# Minibinder variants against Cerebratulus lacteus neural hemoglobin

Target, neural hemoglobin: VNWAAVVDDFYQELFKAHPEYQNKFGFKGVALGSLKGNAAYKTQAGKTVDYINAAIGGSADAAGLASRHKGRNVGSAEFHNAKACLAKACSAHGAPDLGHAIDDILSHL

Starting binder, 63 residues: SRRQRLIRRAERQLDITSAQLRAARRALARARSRGVKRRLRARIDRIHDRSDAIADYLQELQQ

The two are predicted to dock like this:
């Protein structure tokens, strides 16, 4: 599975549905078509891919991820919305569903 | 402006950490020794912590 492509589609879906969520990360005001070249976005997307690989391998730190996102005012509502966007991106790529990984994060919020 | 210069500097630091992560990931993929792998995983964790801090700072600058 090309998880980088899945994650890029996930963030495209998320920020189309919730443009205000971009303000919670270090790429406020960056156009969706310009995200892939933006330094802060590339960092966030790479960390998301790393988390996905850790979750698949059974070593993801859901509590740590939840804690870091609380500091950005990314909490239960945002992760519920993200779950739907991630499911859509996974389905579009024929990738495994990651809903349980999101549920694990939610359990720490 | 001063804020914009700080933003661009923070973005350059994120590009540096991204390059460091790519290099560490490549090294981890090639490592044969448990001790070397453990050190590389710890390095990757520290780079992630640094990138989180820079991203938080960048978000504050953009408000």
């Amino acid at each position: 599975v090309n998880w980088a492509a899945v994650v890029d589609d996930f963030y495209q879906e998320l920020f189309k549905a919730h443009p205000e969520y971009q303000n919670k990360f270090g790429f406020k005001g960056v156009a969706l078509g310009s995200l892939k070249g933006n330094a802060a976005y590339k960092t966030q997307a790479g960390k998301t891919v790393d988390y996905i690989n850790a979750a698949i391998g059974g070593s993801a730190d859901a509590a740590g991820l939840a804690s870091r996102h609380k500091g950005r005012n990314v909490g239960s509502a945002e992760f519920h919305n993200a779950k739907a966007c991630l499911a859509k991106a996974c389905s579009a790529h024929g990738a495994p569903d990651l809903g349980h990984a999101i549920d694990d994060i939610l359990s720490h919020l | 402006s001063r804020r914009q210069r700080l933003i661009r500097r923070a973005e350059r630091q994120l590009d540096i950490t991204s390059a460091q992560l790519r290099a560490a990931r490549r090294a981890l993929a090639r490592a044969r020794s448990r001790g070397v792998k453990r050190r590389l995983r710890a390095r990757i964790d520290r780079i992630h912590d640094r990138s989180d801090a820079i991203a938080d700072y960048l978000q504050e600058l953009q408000q």

The site combines a target loop around F25, G26 and K28 with a helical surface that includes A39, A40, T43 and the charged K47, D50, R68 and R72. The binder's first helix sets L14 against the alanines and threonine, while its second brings D52 to the basic residues and Q59 to the loop.

All structures and outcomes here are computed, not measured. Each candidate is compared with the parent sequence, the best design up to that point. Mutations always refer to the binder.

## 1. S51Y/D52Y/L58S

S51Y/D52Y/L58S ranks far lower than the starting sequence. In the parent, binder D52 forms salt bridges with target K47, R68 and R72, S51 grazes target T43 and K47, and L58 rests on target G26. The candidate cannot be placed reliably. Losing the acid is a plausible cause, but these second-helix mutations are not separated.

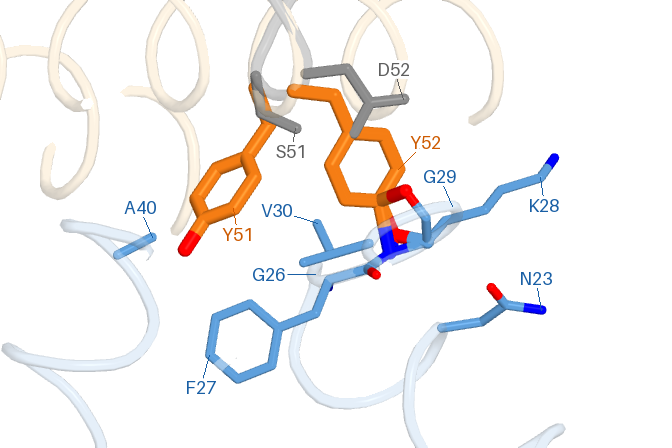
D52Y and S51Y near target G26, F27 and K28, with the old binder overlaid on the new pose (old side chains gray, new orange, target residues blue). Dashes in these pictures mark polar contacts in a single prediction; some don't hold up in repeat predictions, and the text doesn't count them.

## 2. Q59Y

Q59Y leaves predicted affinity about the same, and the parent stays. The glutamine hydrogen-bonds to the backbone of target N23 and lies against K24 and F25; tyrosine keeps only the K24 contact. New packing elsewhere, including binder D15 against target A39, may compensate.

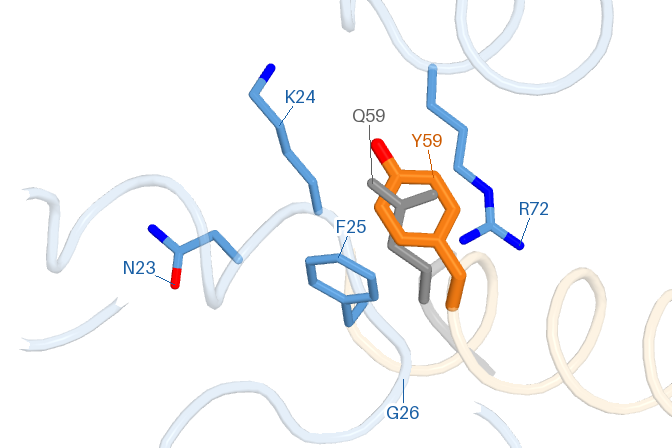
Q59Y beside target N23, K24 and F25.

## 3. E11V

E11V ranks level with the parent sequence and is not retained. Glutamate and valine both lie against target A39 from the first helix, suggesting that this contact needs no negative charge. Binder R22 gains a salt bridge to target D50, while binder L14 loses its contact with A39.

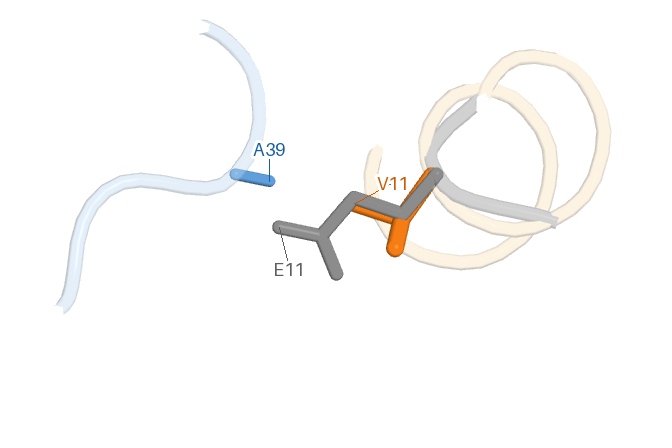
E11V next to target A39, with the old binder overlaid on the new pose.

## 4. Q62E

Q62E is predicted to weaken binding and is dropped. Near the binder's C-terminus, glutamine contacts target G26 and hydrogen-bonds to its backbone, whereas glutamate only brushes target N38. A carboxylate cannot donate a hydrogen bond as an amide can, which may explain the loss.

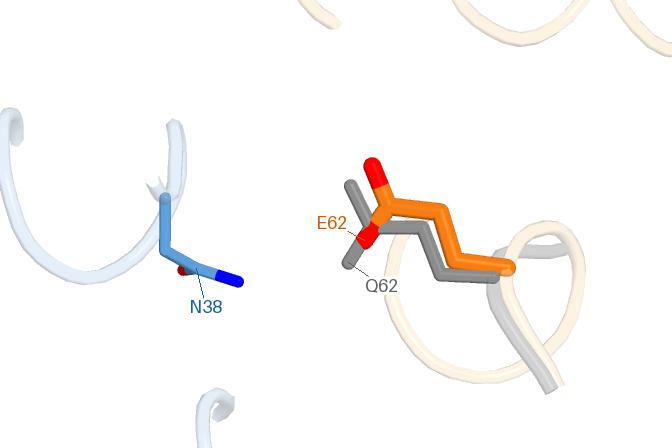
Q62E near target N38, with the old binder overlaid on the new pose.

## 5. L14I

With L14I, predicted affinity decreases sharply, so leucine stays. It sits against target A39, A40 and T43, and its replacement leaves no dependable binding arrangement. The side chains are equal in size, so shape is the likelier issue: isoleucine branches next to the backbone and is less favorable in a helix.

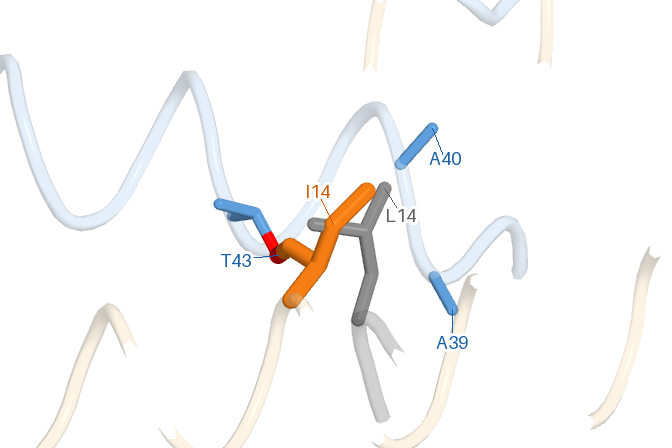
L14I facing target A39, A40 and T43.

## 6. D15Y/D52Y/Q59M

D15Y/D52Y/Q59M is predicted to bind far worse and is discarded. It removes the side chains that link binder D15 to target K42, D52 to the target's basic cluster, and Q59 to the target N23 backbone. Its own placement is uncertain. D52Y recurs from candidate 1, which casts suspicion on it without isolating its effect.

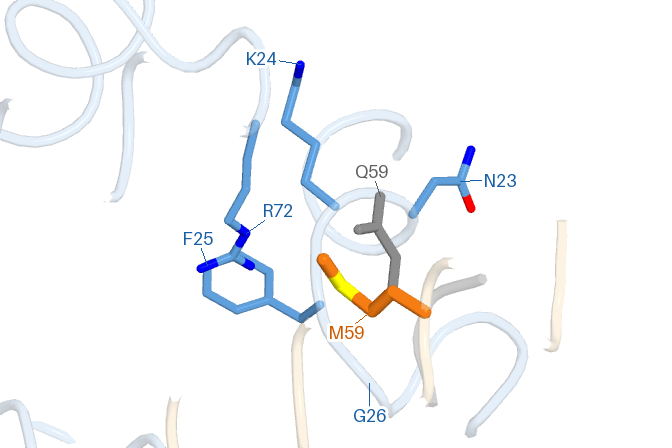
Q59M beside target N23, K24 and F25.

## 7. L14S/H48R/A55Y

L14S/H48R/A55Y ranks far lower, leaving the parent in place. Serine removes most of the nonpolar side chain at position 14, arginine replaces a histidine that contacts target K47 and hydrogen-bonds to D50, and tyrosine adds bulk where alanine skims target G26. No convincing complex emerges; lost packing, charge repulsion and crowding could each contribute.

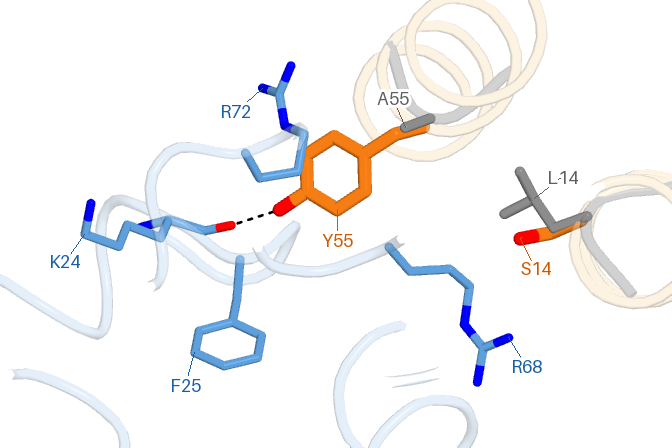
L14S and A55Y with target K24, F25, R68 and R72, the old binder overlaid on the new pose.

## 8. E11K/L21I/R41K

E11K/L21I/R41K is predicted to bind more tightly and becomes the parent sequence. Binder K11 keeps the contact with target A39. Positions 21 and 41 previously had no consistent partner; now I21 grazes target K47, and K41, on the second helix, lies against target D61. Binder R22 also gains a salt bridge to target D50. Lysine beside an acid is chemically reasonable, but the gain belongs to the mutations as a set.

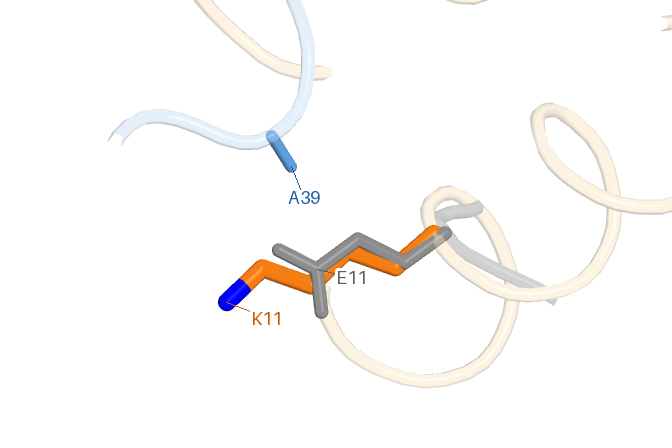
E11K next to target A39, with the old binder overlaid on the new pose.

## 9. D45Q

D45Q makes little difference to the ranking and is not carried forward. The second-helix aspartate forms a salt bridge with target R68 but sits near the like-charged target D61. Glutamine contacts target G64 and R68, hydrogen-bonding to both, in G64's case through the backbone. Relief from repulsion may be offset by the lost salt bridge or the longer side chain.

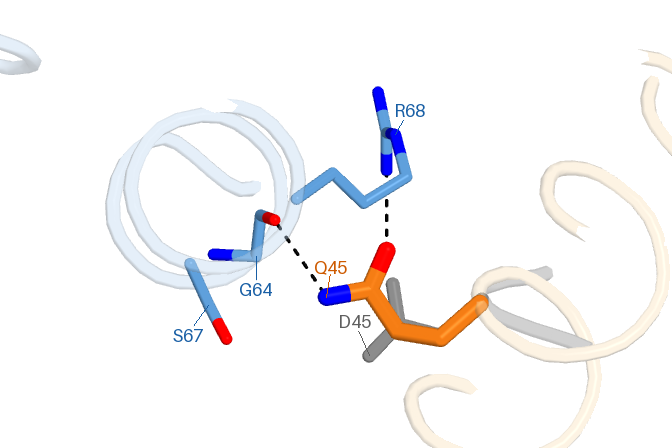
D45Q among target G64, S67 and R68.

## 10. Q59D

Q59D is predicted to bind far more weakly and is rejected. In this parent, the glutamine lies along target G26, F27 and K28 and hydrogen-bonds to the K28 backbone. The candidate has no trustworthy pose. Aspartate is shorter, charged and unable to donate that kind of bond, so it probably suits the loop poorly.

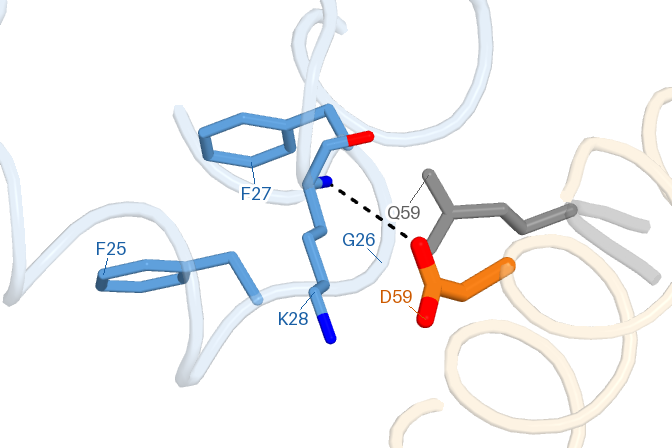
Q59D at target G26, F27 and K28.

## 11. L28N

Predicted affinity decreases with L28N, and the parent is kept. This first-helix leucine only brushes target S59, and asparagine finds no regular partner. Elsewhere, packing is lost between binder L14 and target T43, and between binder R25 and target Y51. Asparagine's low helix propensity suggests an indirect effect.

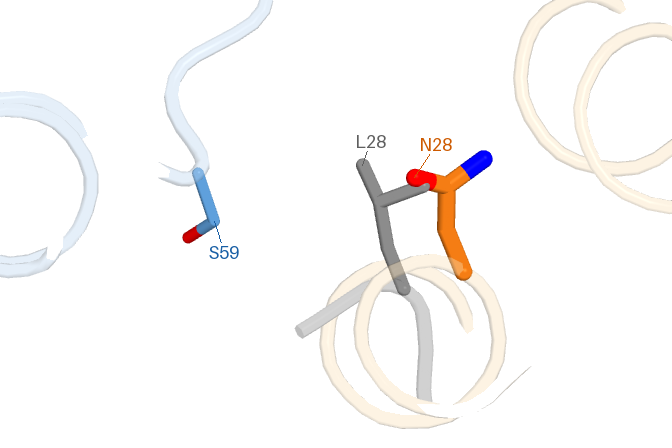
L28N near target S59.

## 12. D45S

D45S ranks far higher and becomes the parent sequence. Serine replaces the salt bridge to target R68 with a hydrogen bond and removes the negative charge near target D61. Glutamine did both without benefit, so serine's small size probably matters too.

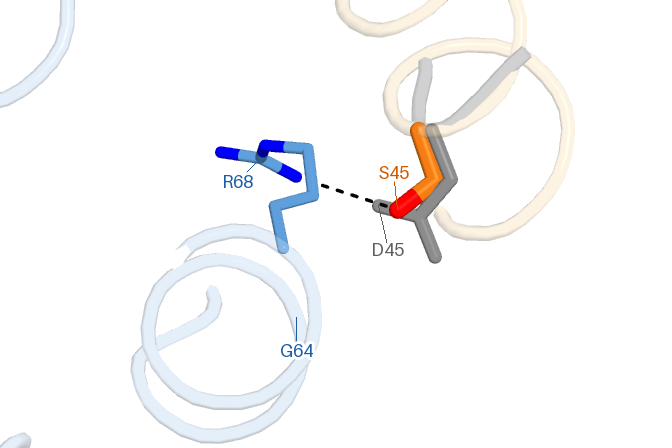
D45S beside target G64 and R68.

## 13. Q13Y/H48E/A55S

Q13Y/H48E/A55S is predicted to weaken binding greatly and is set aside. In the parent, binder H48 rests against target K47 and R68, A55 lightly touches target G26 and A40, and Q13 makes no lasting contact. Although glutamate might seem suited to basic neighbors, no reliable complex results. Lost histidine packing is one possible cause, untested on its own.

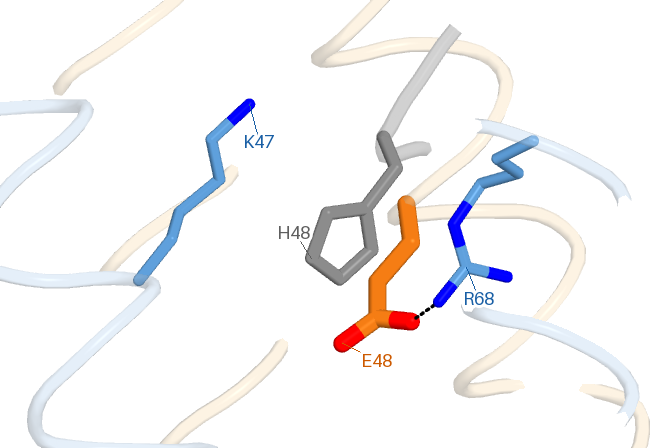
H48E with target K47 and R68.

## 14. R25A/S45N/Q59H

R25A/S45N/Q59H is predicted to bind about as well as the parent, which is retained. Alanine gives up packing against target D50 and Y51 but removes a positive charge near target R68. Asparagine preserves the hydrogen bond to R68. Histidine still meets target G26 and K28, without glutamine's backbone hydrogen bonds. Gains and losses may cancel.

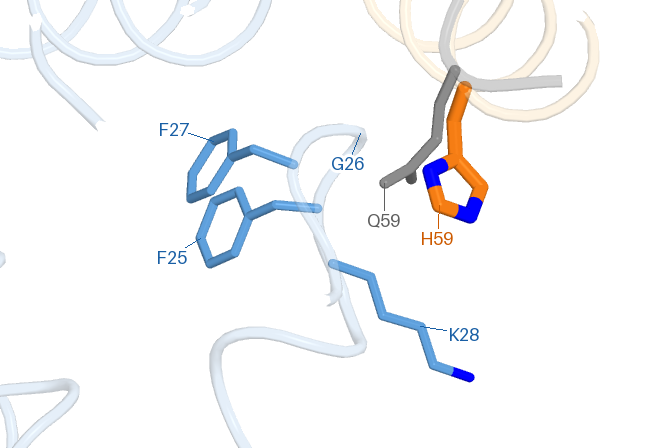
Q59H at target G26, F27 and K28.

## 15. D56E

D56E ranks far lower and is not adopted. The second-helix aspartate only skims target F25 and G26, and glutamate has no persistent contact. Binder Q59, one turn away, loses its packing and backbone hydrogen bond with target F27. The longer acid may disturb the fit to the loop, though the contacts hardly explain so large a drop.

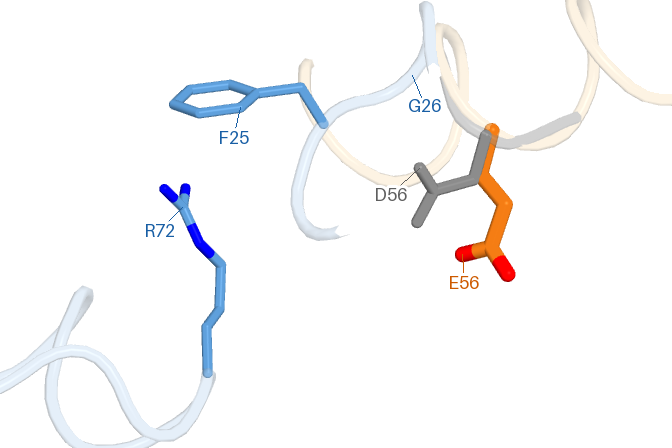
D56E near target F25, G26 and R72.

## 16. R25L

R25L increases predicted affinity and is carried forward. Arginine lies against target D50 and Y51 but brings its charge close to target R68. Leucine keeps the D50 packing without that repulsion, a likely source of the gain. Alanine in candidate 14 also removed the charge, but kept no contact and came with other mutations.

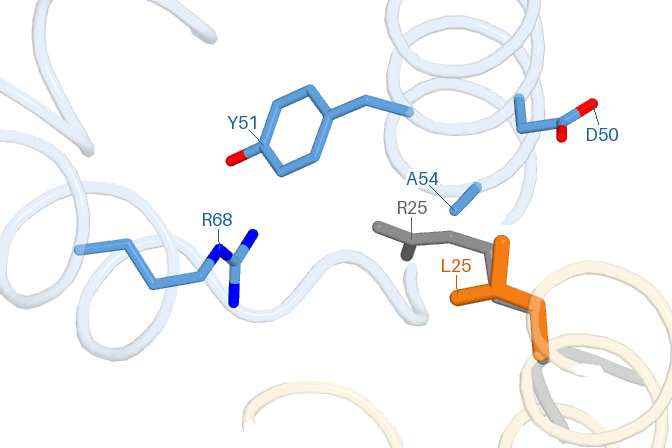
R25L among target D50, Y51 and R68.

## 17. L14F

L14F is predicted to bind far worse, so the parent stands. Leucine now touches target A39, A40 and T43 only lightly, yet with phenylalanine the binder has no well-defined placement. Together with L14I, this suggests a position sensitive to both bulk and branching.

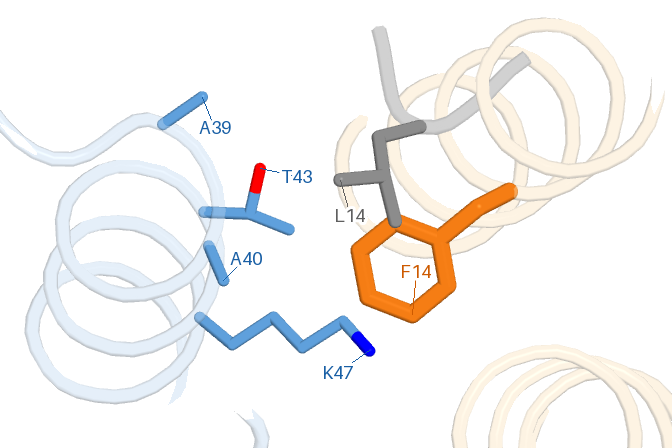
L14F facing target A39, A40, T43 and K47.

## What the predictions favor

The best design, candidate 16, carries E11K/L21I/R25L/R41K/D45S and ranks far higher than the start.

Final sequence: SRRQRLIRRAKRQLDITSAQIRAALRALARARSRGVKRRLKARISRIHDRSDAIADYLQELQQ

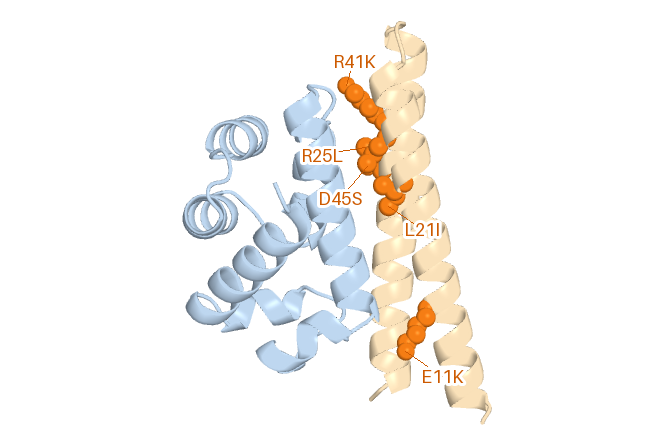
The final complex, with the target pale blue, the binder pale orange and side chains that differ from the start as orange spheres.

On the binder's second helix, the predictions favor keeping an acid at 52 to pair with target K47 and R72, histidine at 48 against target K47 and R68, and serine at 51 hydrogen-bonded to K47, although these positions were only varied in combinations. Position 45 does best with a small, neutral, polar side chain. Glutamine at 59 follows the target loop from G26 to K28, and some other neutral residues appear tolerated there.

On the first helix, they favor leucine at 14 and 25, with binder R22 paired to target D50. Lysines at binder positions 11 and 41 meet target A39 and D61, and are supported only jointly with I21.

The changes to avoid are isoleucine or phenylalanine at 14, asparagine at 28, aspartate at 59, and glutamate at 56 or 62. Because acids and bases lie close together on this target, a charged binder residue can attract one neighbor and repel another, and in such places the predictions favor a neutral side chain of suitable size.